# Recognition of MsrB by a nanobody

The site addressed here on peptide methionine sulfoxide reductase MsrB poses a mixed chemical problem. Built largely from loops, it sets aromatic side chains among charged groups and exposed backbone. A binder must cover the nonpolar surface while compensating any polar group that it deprives of water.

Target sequence: MSKKNLDHLSEEQRYVTQEKGTEAPFTGELLHNKESGTYQCVCCGADLFSSDTKFDSGTGWPSFYDVMSSTAVKVEVDHSHGMVRQEVLCGSCNAHLGHVFNDGPDPTGLRYCINSLSLEFEKD

Starting nanobody (VHH): QLQLVESGGGLVQAGGSLRLSCTASGSVWMMGWFRQGPGKEREFVAYIDLSGGRLYYADSVKGRFTISRDNAKNTLYLQMNSLKSEDTAVYYCAAVDILSNNRVVWGKGTRVTVSS

Modelled complex:
């Protein structure tokens, strides 16, 4: 399988997306973004989340209560750091995006807690 | 419940140094320092990513402040050198609690005042 070209990524973006790193809370460029548009995978450009599902969770990372489509992301069990969490991966290229929790708002009850460094924003 | 206890704040003359400490009562995996100056919003100062050993600094403090951690003591340090009046603020320790679904816990803060 040919690897996706990642030359466009900063070192920090590579750490998050390729090595499952987590950006510092409250530092992400997209955390407070309220513009209408689409959040895309920084690695491959796939559509991941709509601004319509973004909400202020107070947790220090961009938060979404739903995905762009049923295939936008994959969810896998993550046992790191002495925790059991549900890791969220880009459905197209497997880039690490963040985690999903069951403490989110209606209508889904879900909180996709996503690294700003894993995302690129396309304004409407 | 995770608790963070800061210490080391005080009054210092410009050009001087202080060392802040923050001890966590439980397991954490990310720790950092933020500050809030008079009439200003809370802003990022420095962060340490314990999983990768990475250090990050706000541009305003690069070269003057050093963040470090003693894992055995579960204690975060901020060495502040060449202090300026603009560094006057309440400094807050922040950490990510392993048990809190990636939620950030804040300390009560320690006041630093830099006088001329």
């Amino acid at each position: 399988m040919s690897k996706k070209n990642l030359d466009h990524l900063s070192e920090e973006q590579r750490y998050v997306t390729q090595e499952k790193g987590t950006e510092a809370p409250f530092t992400g460029e997209l955390l407070h973004n309220k513009e209408s548009g689409t959040y895309q995978c920084v690695c491959c450009g796939a559509d991941l989340f709509s601004s319509d599902t973004k909400f202020d969770s107070g947790t220090g990372w961009p938060s979404f209560y739903d995905v762009m489509s049923s295939t936008a992301v994959k969810v896998e069990v993550d046992h790191s750091h002495g925790m059991v969490r549900q890791e969220v991966l880009c459905g197209s290229c497997n880039a690490h995006l963040g985690h999903v929790f069951n403490d989110g708002p209606d209508p889904t009850g879900l909180r996709y807690c996503i690294n700003s460094l894993s995302l690129e924003f396309e304004k409407d | 419940q995770l608790q963070l206890v800061e210490s080391g704040g005080g009054l210092v003359q410009a050009g001087g140094s202080l060392r802040l400490s923050c001890t966590a009562s439980g397991s954490v995996w990310m720790m950092g320092w933020f500050r809030q100056g008079p009439g200003k919003e809370r802003e990022f100062v420095a962060y340490i990513d314990l999983s990768g050993g990475r250090l990050y600094y706000a541009d305003s403090v690069k070269g003057r402040f050093t963040i470090s951690r003693d894992n055995a003591k579960n204690t975060l340090y901020l060495q502040m050198n060449s202090l300026k009046s603009e560094d006057t603020a309440v400094y807050y320790c922040a950490a990510v609690d392993i048990l809190s679904n990636n939620r950030v816990v804040w300390g009560k803060g320690t006041r630093v005042t830099v006088s001329s």

All complexes are modelled, and the binding outcomes are predictions rather than measurements. Numbering is sequential along each chain and follows no antibody scheme. Substituted residues always belong to the binder, and their contact partners to the target.

## 1. Val28→Thr, Asp49→His, Ile98→Val, Asn102→Leu

Val28 has no steady contact, Asp49 hydrogen-bonds to target Tyr15, and Ile98 rests against Met83. Asn102 lies against Trp61 and Phe101 and hydrogen-bonds to Arg85. The set is predicted to be affinity-reducing relative to the start, which is retained.

His49 and Val98 keep their predecessors' partners, but Leu102 keeps only Phe101. Leaving Arg85 without its hydrogen bond may contribute.

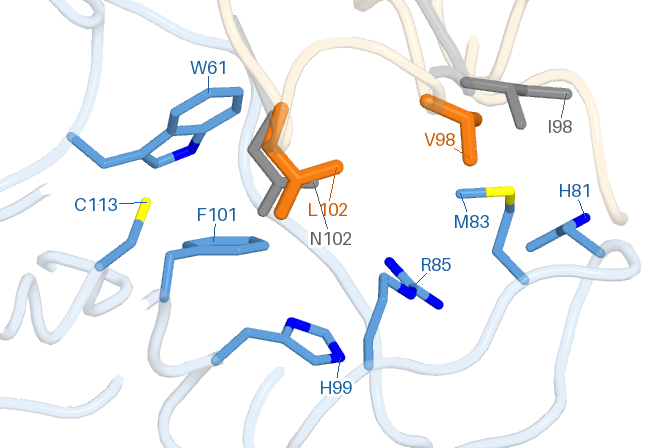
Asn102→Leu and Ile98→Val, with old side chains gray, new ones orange, and target residues including Met83, Arg85 and Phe101 blue. Here and below, any dashes link polar atoms that lie close in one sampled model; some don't hold up in repeat predictions, and the text doesn't count them.

## 2. Gly52→Asp, Arg54→Tyr, Ile98→Val, Asn102→Asp

Gly52 grazes target Tyr15, while Arg54 lies against it and forms a salt bridge with Glu11. Ile98 and Asn102 sit as before. The predicted binding outcome is a gain, and all four substitutions are carried forward.

Asp52 hydrogen-bonds to Tyr15, Tyr54 packs against that same residue, and Val98 retains Met83. Asp102 keeps Phe101 and forms a salt bridge with Arg85. The new polar pairings plausibly outweigh the lost Glu11 bridge, although this step isolates neither.

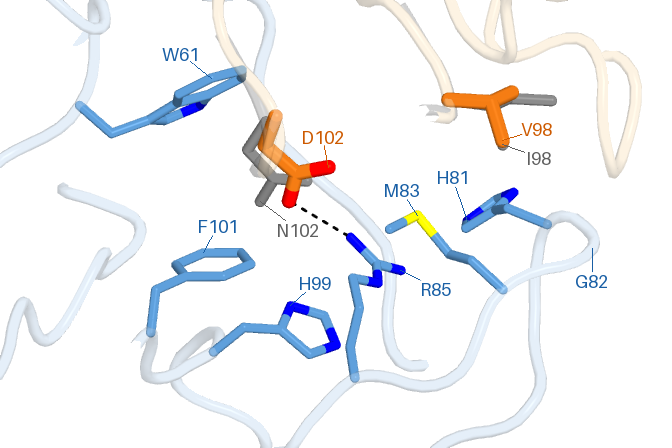
Asn102→Asp and Ile98→Val near target Met83, Arg85 and Phe101.

## 3. Asp49→Tyr, Ser51→Asp, Tyr54→Arg, Val104→Pro

Asp49 now only brushes target Tyr15 and His81, and Ser51 brushes His81. Tyr54 covers Tyr15, while Val104 nestles among Pro25, Phe26 and Trp61. With these substitutions, predicted binding suffers.

Tyr49 hydrogen-bonds to the backbone of target residues 22–24, Asp51 to His81, and Arg54 to Tyr15. Pro104, however, touches only Thr59, suggesting that the added bonds cannot repay the lost nonpolar packing.

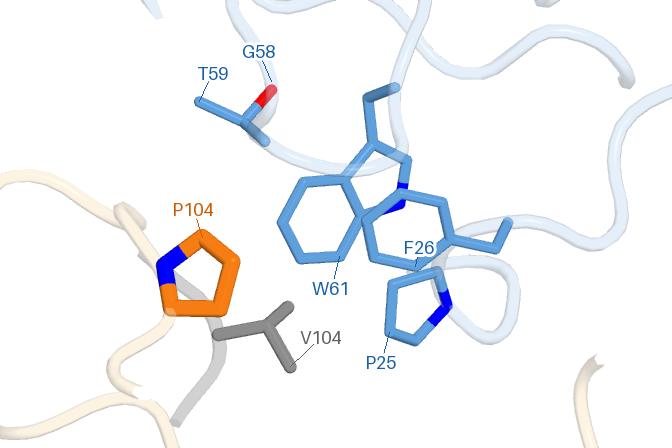
Val104→Pro near target Pro25, Phe26, Thr59 and Trp61.

## 4. Asp49→Tyr

Asp49, lightly touching target Tyr15 and His81, is now replaced alone. The prediction: a worse binder.

Tyr49 packs against Tyr15, Gly21 and His81 and hydrogen-bonds to His81, but binder Phe34 loses target Phe26. The large ring may win local contacts at the expense of fit elsewhere, and could also explain part of the preceding loss.

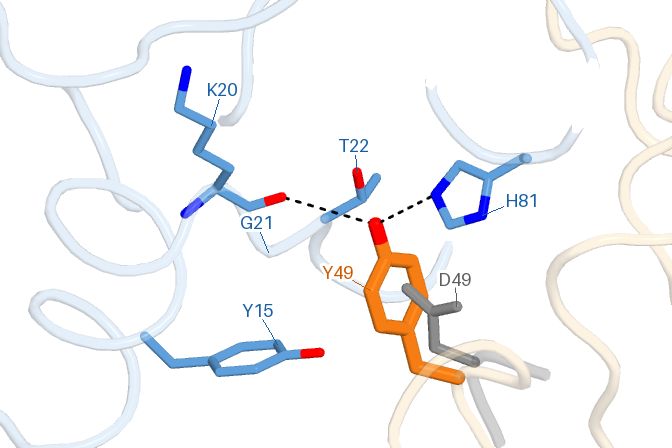
Asp49→Tyr near target Tyr15, Gly21 and His81.

## 5. Asp49→Tyr, Asp52→Asn, Tyr54→Arg, Asp102→Asn

Asp49, Asp52 and Tyr54 surround target Tyr15, and Asp102 pairs with Arg85. Relative to the best design so far, the combination is expected to be detrimental to binding.

Asn52 and Arg54 still engage Tyr15, while Asn102 reduces the Arg85 salt bridge to a hydrogen bond. That may matter, but Tyr49, here bonded to the Thr22 backbone, is already unfavorable alone.

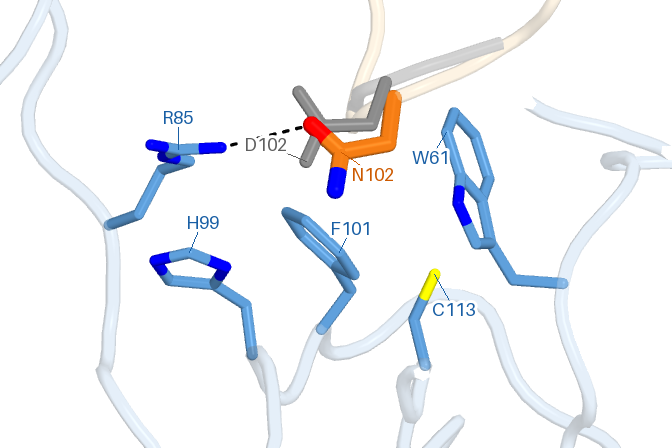
Asp102→Asn near target Trp61, Arg85 and Phe101.

## 6. Asp49→Tyr, Asp52→Ser, Val96→Leu, Arg103→Tyr

Asp49 skims target Tyr15 and Asp52 hydrogen-bonds to it; Val96 meets Trp61 and Arg103 meets Thr59. The set is predicted to be strongly affinity-reducing.

The complex cannot be modelled reliably, so no contacts are available to explain the loss.

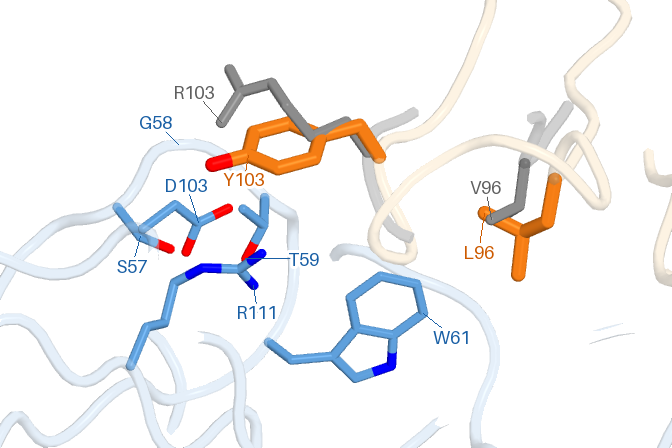
Arg103→Tyr and Val96→Leu with target Thr59, Trp61 and Arg111.

## 7. Asp49→Thr

Asp49 still makes only glancing contact with target Tyr15 and His81. Against the best design so far, the computed outcome is a gain, and Thr49 is kept.

Threonine merely brushes Tyr15, Thr22 and His81, so contacts do not explain the benefit. It may come from shedding a poorly compensated charge without taking on tyrosine's bulk.

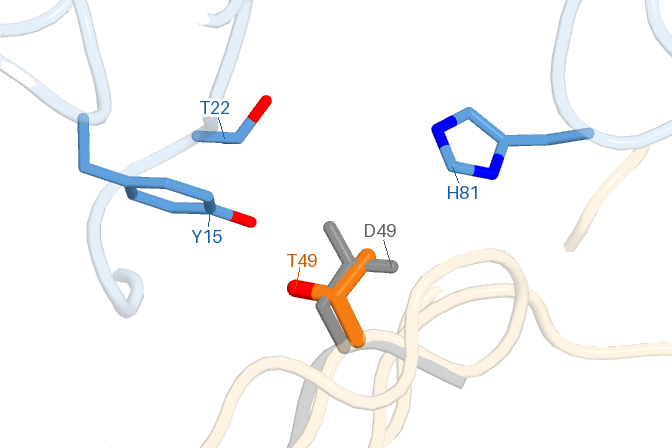
Asp49→Thr near target Tyr15, Thr22 and His81.

## 8. Trp29→Tyr, Tyr54→Arg, Asn101→Tyr, Asp102→Leu

Trp29 spans target Thr22, His81 and Met83, and Tyr54 covers Tyr15. Asn101 touches Phe101, hydrogen-bonds to target Asp103 and makes a backbone hydrogen bond with Arg111; Asp102 pairs with Arg85. Predicted binding suffers severely.

Tyr29 gives up Thr22. Tyr101 and Leu102 still reach Phe101 but lose the polar links to Asp103, Arg111 and Arg85, for which packing is probably a poor replacement.

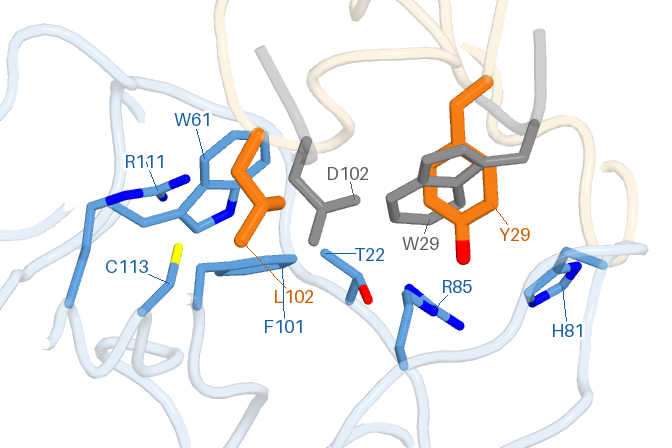
Asp102→Leu and Trp29→Tyr near target Thr22, His81, Arg85 and Phe101.

## 9. Val28→Thr, Met30→Gly, Tyr54→Arg, Leu99→Gly

Val28 and Leu99 lack steady partners, Met30 rests on target Thr22, and Tyr54 on Tyr15. These substitutions are expected to be detrimental to binding.

Arg54 recovers the Glu11 salt bridge, but Gly30 loses Thr22, and binder Tyr47 loses its hydrogen bond to that residue's backbone. A looser hold on this loop may be responsible.

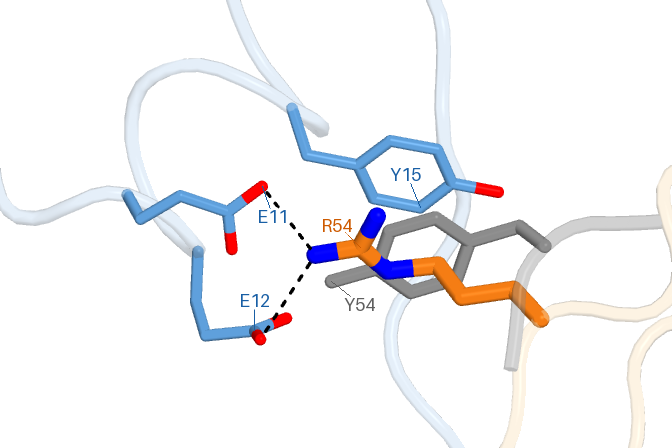
Tyr54→Arg near target Glu11, Glu12 and Tyr15.

## 10. Thr49→Arg, Asp52→Ser, Tyr54→Arg, Asp102→Gly

Thr49 grazes target Tyr15, Asp52 and Tyr54 engage it directly, and Asp102 bridges to Arg85. The modelled effect is strongly affinity-reducing.

No dependable arrangement of the complex emerges. Removing two carboxylates and adding two arginines shifts the charge considerably, but the cause remains unresolved.

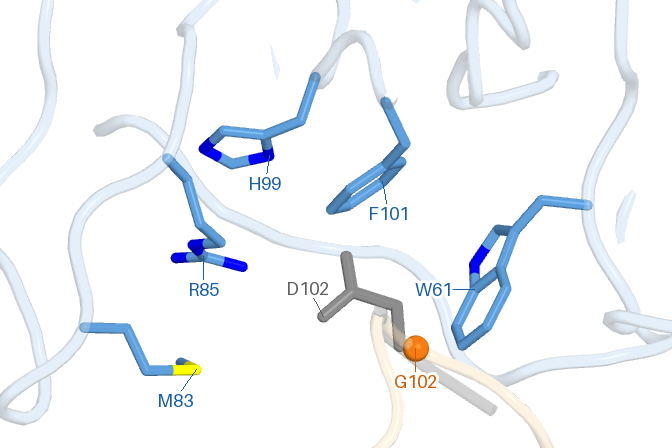
Asp102→Gly with target Trp61, Arg85 and Phe101.

## 11. Val28→Thr, Tyr54→Arg, Leu99→Gly, Asp102→Leu

Of these four, only Tyr54, on target Tyr15, and Asp102, on Arg85 and Phe101, have steady contacts. The predicted outcome against the best design so far is a large loss.

Leu102 packs against Trp61 and Phe101 but abandons Arg85. The other three substitutions also occur in the milder loss of step 9, which points toward the missing salt bridge without proving its role.

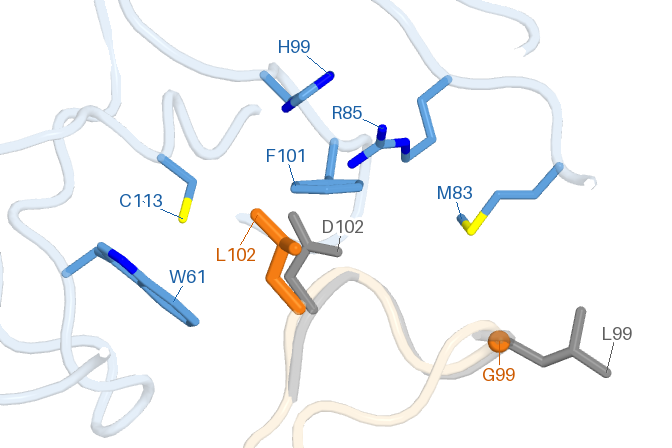
Asp102→Leu and Leu99→Gly near target Trp61, Met83, Arg85 and Phe101.

## 12. Asp52→Met

Asp52 hydrogen-bonds to target Tyr15. With methionine in its place, predicted binding suffers greatly.

Met52 makes only faint contact with Glu19. As the sole substitution, it suggests that a good acceptor for the Tyr15 hydroxyl is valuable.

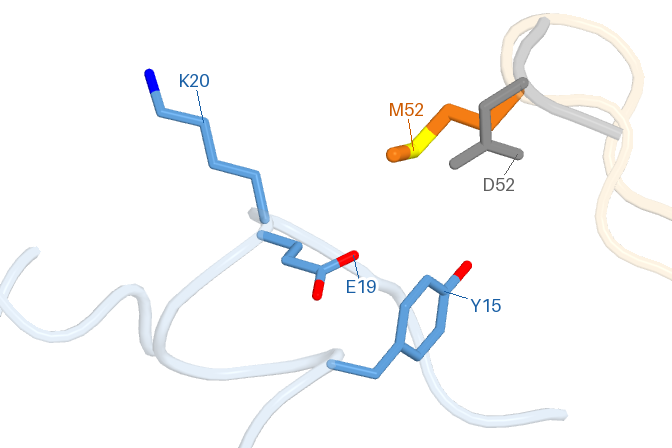
Asp52→Met near target Tyr15, Glu19 and Lys20.

## 13. Thr49→His, Leu50→Ile, Leu55→Thr, Leu99→Gly

Thr49 lightly touches target Tyr15, Thr22 and His81, and none of the three leucines has a lasting contact. The prediction: a better binder, with all four substitutions carried forward.

His49 packs against Tyr15, Gly21 and Thr22 and hydrogen-bonds to the Thr22 backbone, although binder Ser51 releases His81. Gly99 skims Met83, while Ile50 and Thr55 find no steady partner. Histidine, smaller than tyrosine, may suit this space, but its contribution is not isolated.

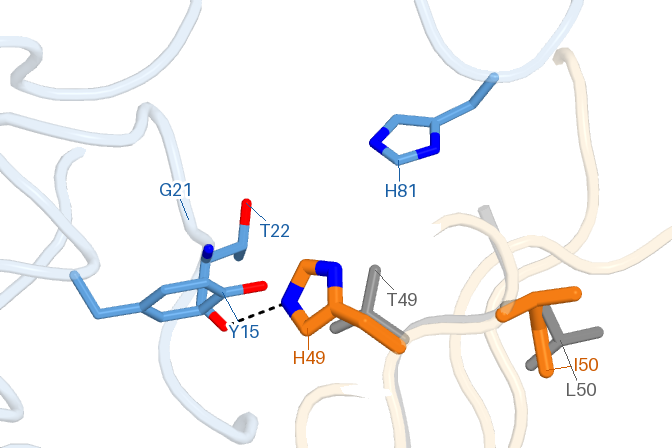
Thr49→His and Leu50→Ile near target Tyr15, Gly21 and Thr22.

## 14. Tyr54→Arg, Val96→Leu, Gly99→Asp, Arg103→Tyr

Tyr54 covers target Tyr15, Val96 brushes Trp61, Gly99 brushes Met83, and Arg103 now has no steady partner. The set is expected to be highly detrimental to binding.

Tyr103 reaches Thr59 and Arg111, and Leu96 presses on Trp61, while binder Val104 loses that ring. The longer leucine may displace a useful neighbor.

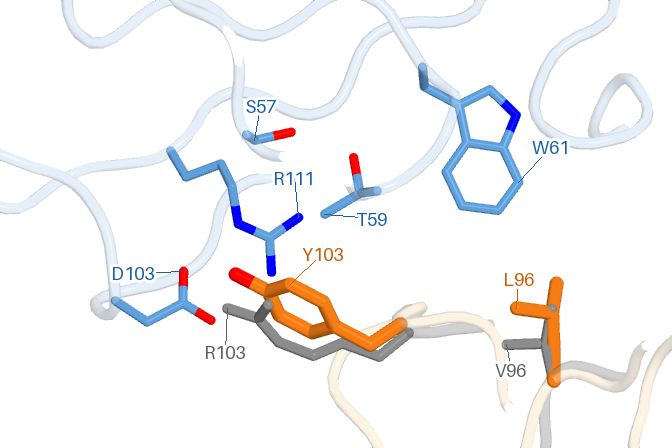
Arg103→Tyr and Val96→Leu near target Thr59, Trp61 and Arg111.

## 15. Trp29→Tyr, His49→Ile, Gly99→Glu, Val104→Thr

Trp29 spans target Thr22, His81 and Met83, and His49 holds Tyr15, Gly21 and Thr22. Gly99 grazes Met83, and Val104 meets Pro25, Phe26 and Trp61. The combination is computed to be affinity-reducing.

Tyr29 loses His81, Ile49 retains only Tyr15, Glu99 has no steady partner, and Thr104 loses Trp61. The cost may be spread over several positions.

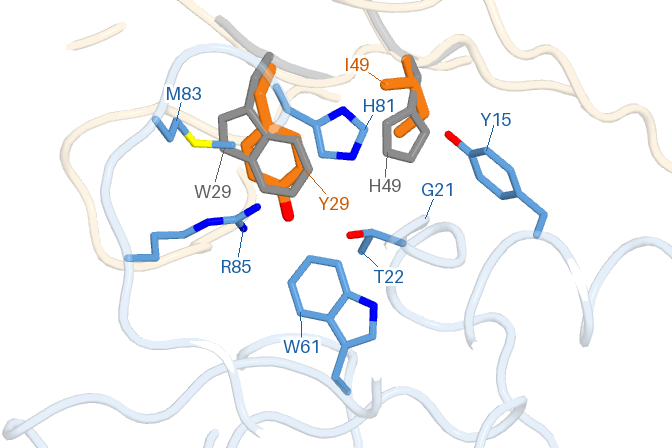
Trp29→Tyr and His49→Ile near target Tyr15, Thr22, His81 and Met83.

## 16. Asp52→Leu

Asp52 still hydrogen-bonds to target Tyr15. The predicted outcome of replacing it with leucine is a large loss.

Leu52 packs against Tyr15 but cannot accept its hydrogen bond, and binder His49 loses Thr22. Since leucine resembles aspartate in shape, this result and step 12 together suggest that the polar group is what matters.

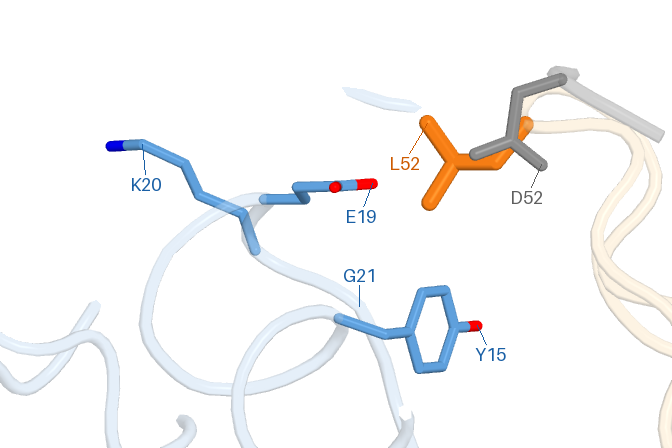
Asp52→Leu near target Tyr15, Glu19 and Gly21.

## 17. Met30→Gly, His49→Tyr, Tyr54→Arg, Val96→Leu

Met30 and His49 both engage target Thr22, Tyr54 covers Tyr15, and Val96 skims Trp61. The prediction: a much worse binder.

Tyr49 hydrogen-bonds to the Thr22 and Glu23 backbone, Arg54 bridges to Glu11, and Leu96 meets Trp61. Yet Gly30 loses Thr22, and binder Tyr47 loses its links to Thr22 and Glu23. Tyr49 may simply be taking over its neighbor's partners.

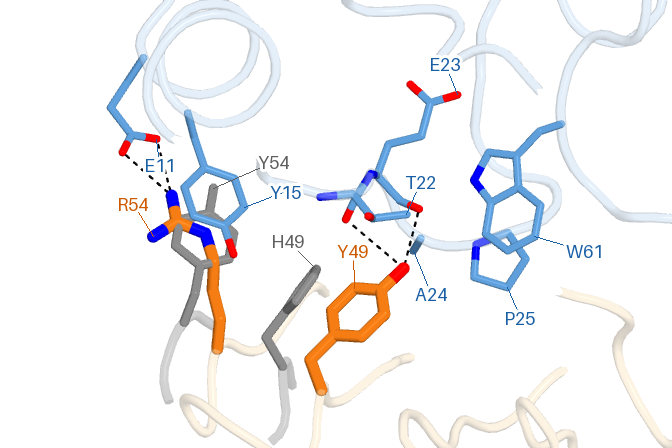
His49→Tyr and Tyr54→Arg near target Glu11, Tyr15, Thr22 and Glu23.

## What the target asks of a binder

The best design overall comes from step 13 and is predicted to bind far better than the start, with a confidently modelled interface. It carries Asp49→His, Leu50→Ile, Gly52→Asp, Arg54→Tyr, Leu55→Thr, Ile98→Val, Leu99→Gly and Asn102→Asp.

Final sequence: QLQLVESGGGLVQAGGSLRLSCTASGSVWMMGWFRQGPGKEREFVAYIHISDGYTYYADSVKGRFTISRDNAKNTLYLQMNSLKSEDTAVYYCAAVDVGSNDRVVWGKGTRVTVSS

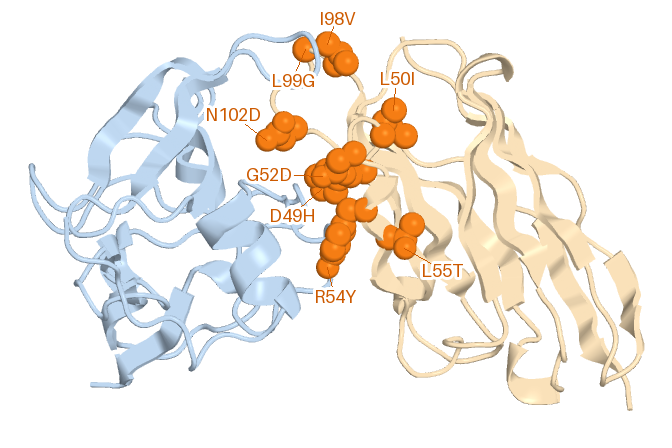
The final complex, with the target pale blue, the binder pale orange, and side chains that differ from the start as orange spheres.

The predictions favor specific polar partners set within nonpolar packing. The clearest case is binder Asp52, hydrogen-bonded to target Tyr15, with His49 and Tyr54 packed around the same residue. Grouped substitutions also support a carboxylate at binder position 102, facing Arg85, and more tentatively Asn101, facing target Asp103 and Arg111. At binder position 49, the predictions favor a modestly sized polar residue such as threonine or histidine.

In the favored packing, binder Trp29 spans Thr22, His81 and Met83, and Val104 sits among Pro25, Phe26 and Trp61. Binder Met30, Phe34, Phe44, Tyr47 and Trp106 line the target loop from Thr22 to Thr27, although those four aromatic positions are never varied.

The predictions argue most directly against nonpolar side chains at binder position 52 and tyrosine at 49. Leucine at 96 or 102, glycine at 30, replacement of Trp29 or Val104, and a return to Arg54 appear only in losing combinations, so their individual costs are uncertain. Added contacts alone are a poor guide, since they often come at the expense of those already in place.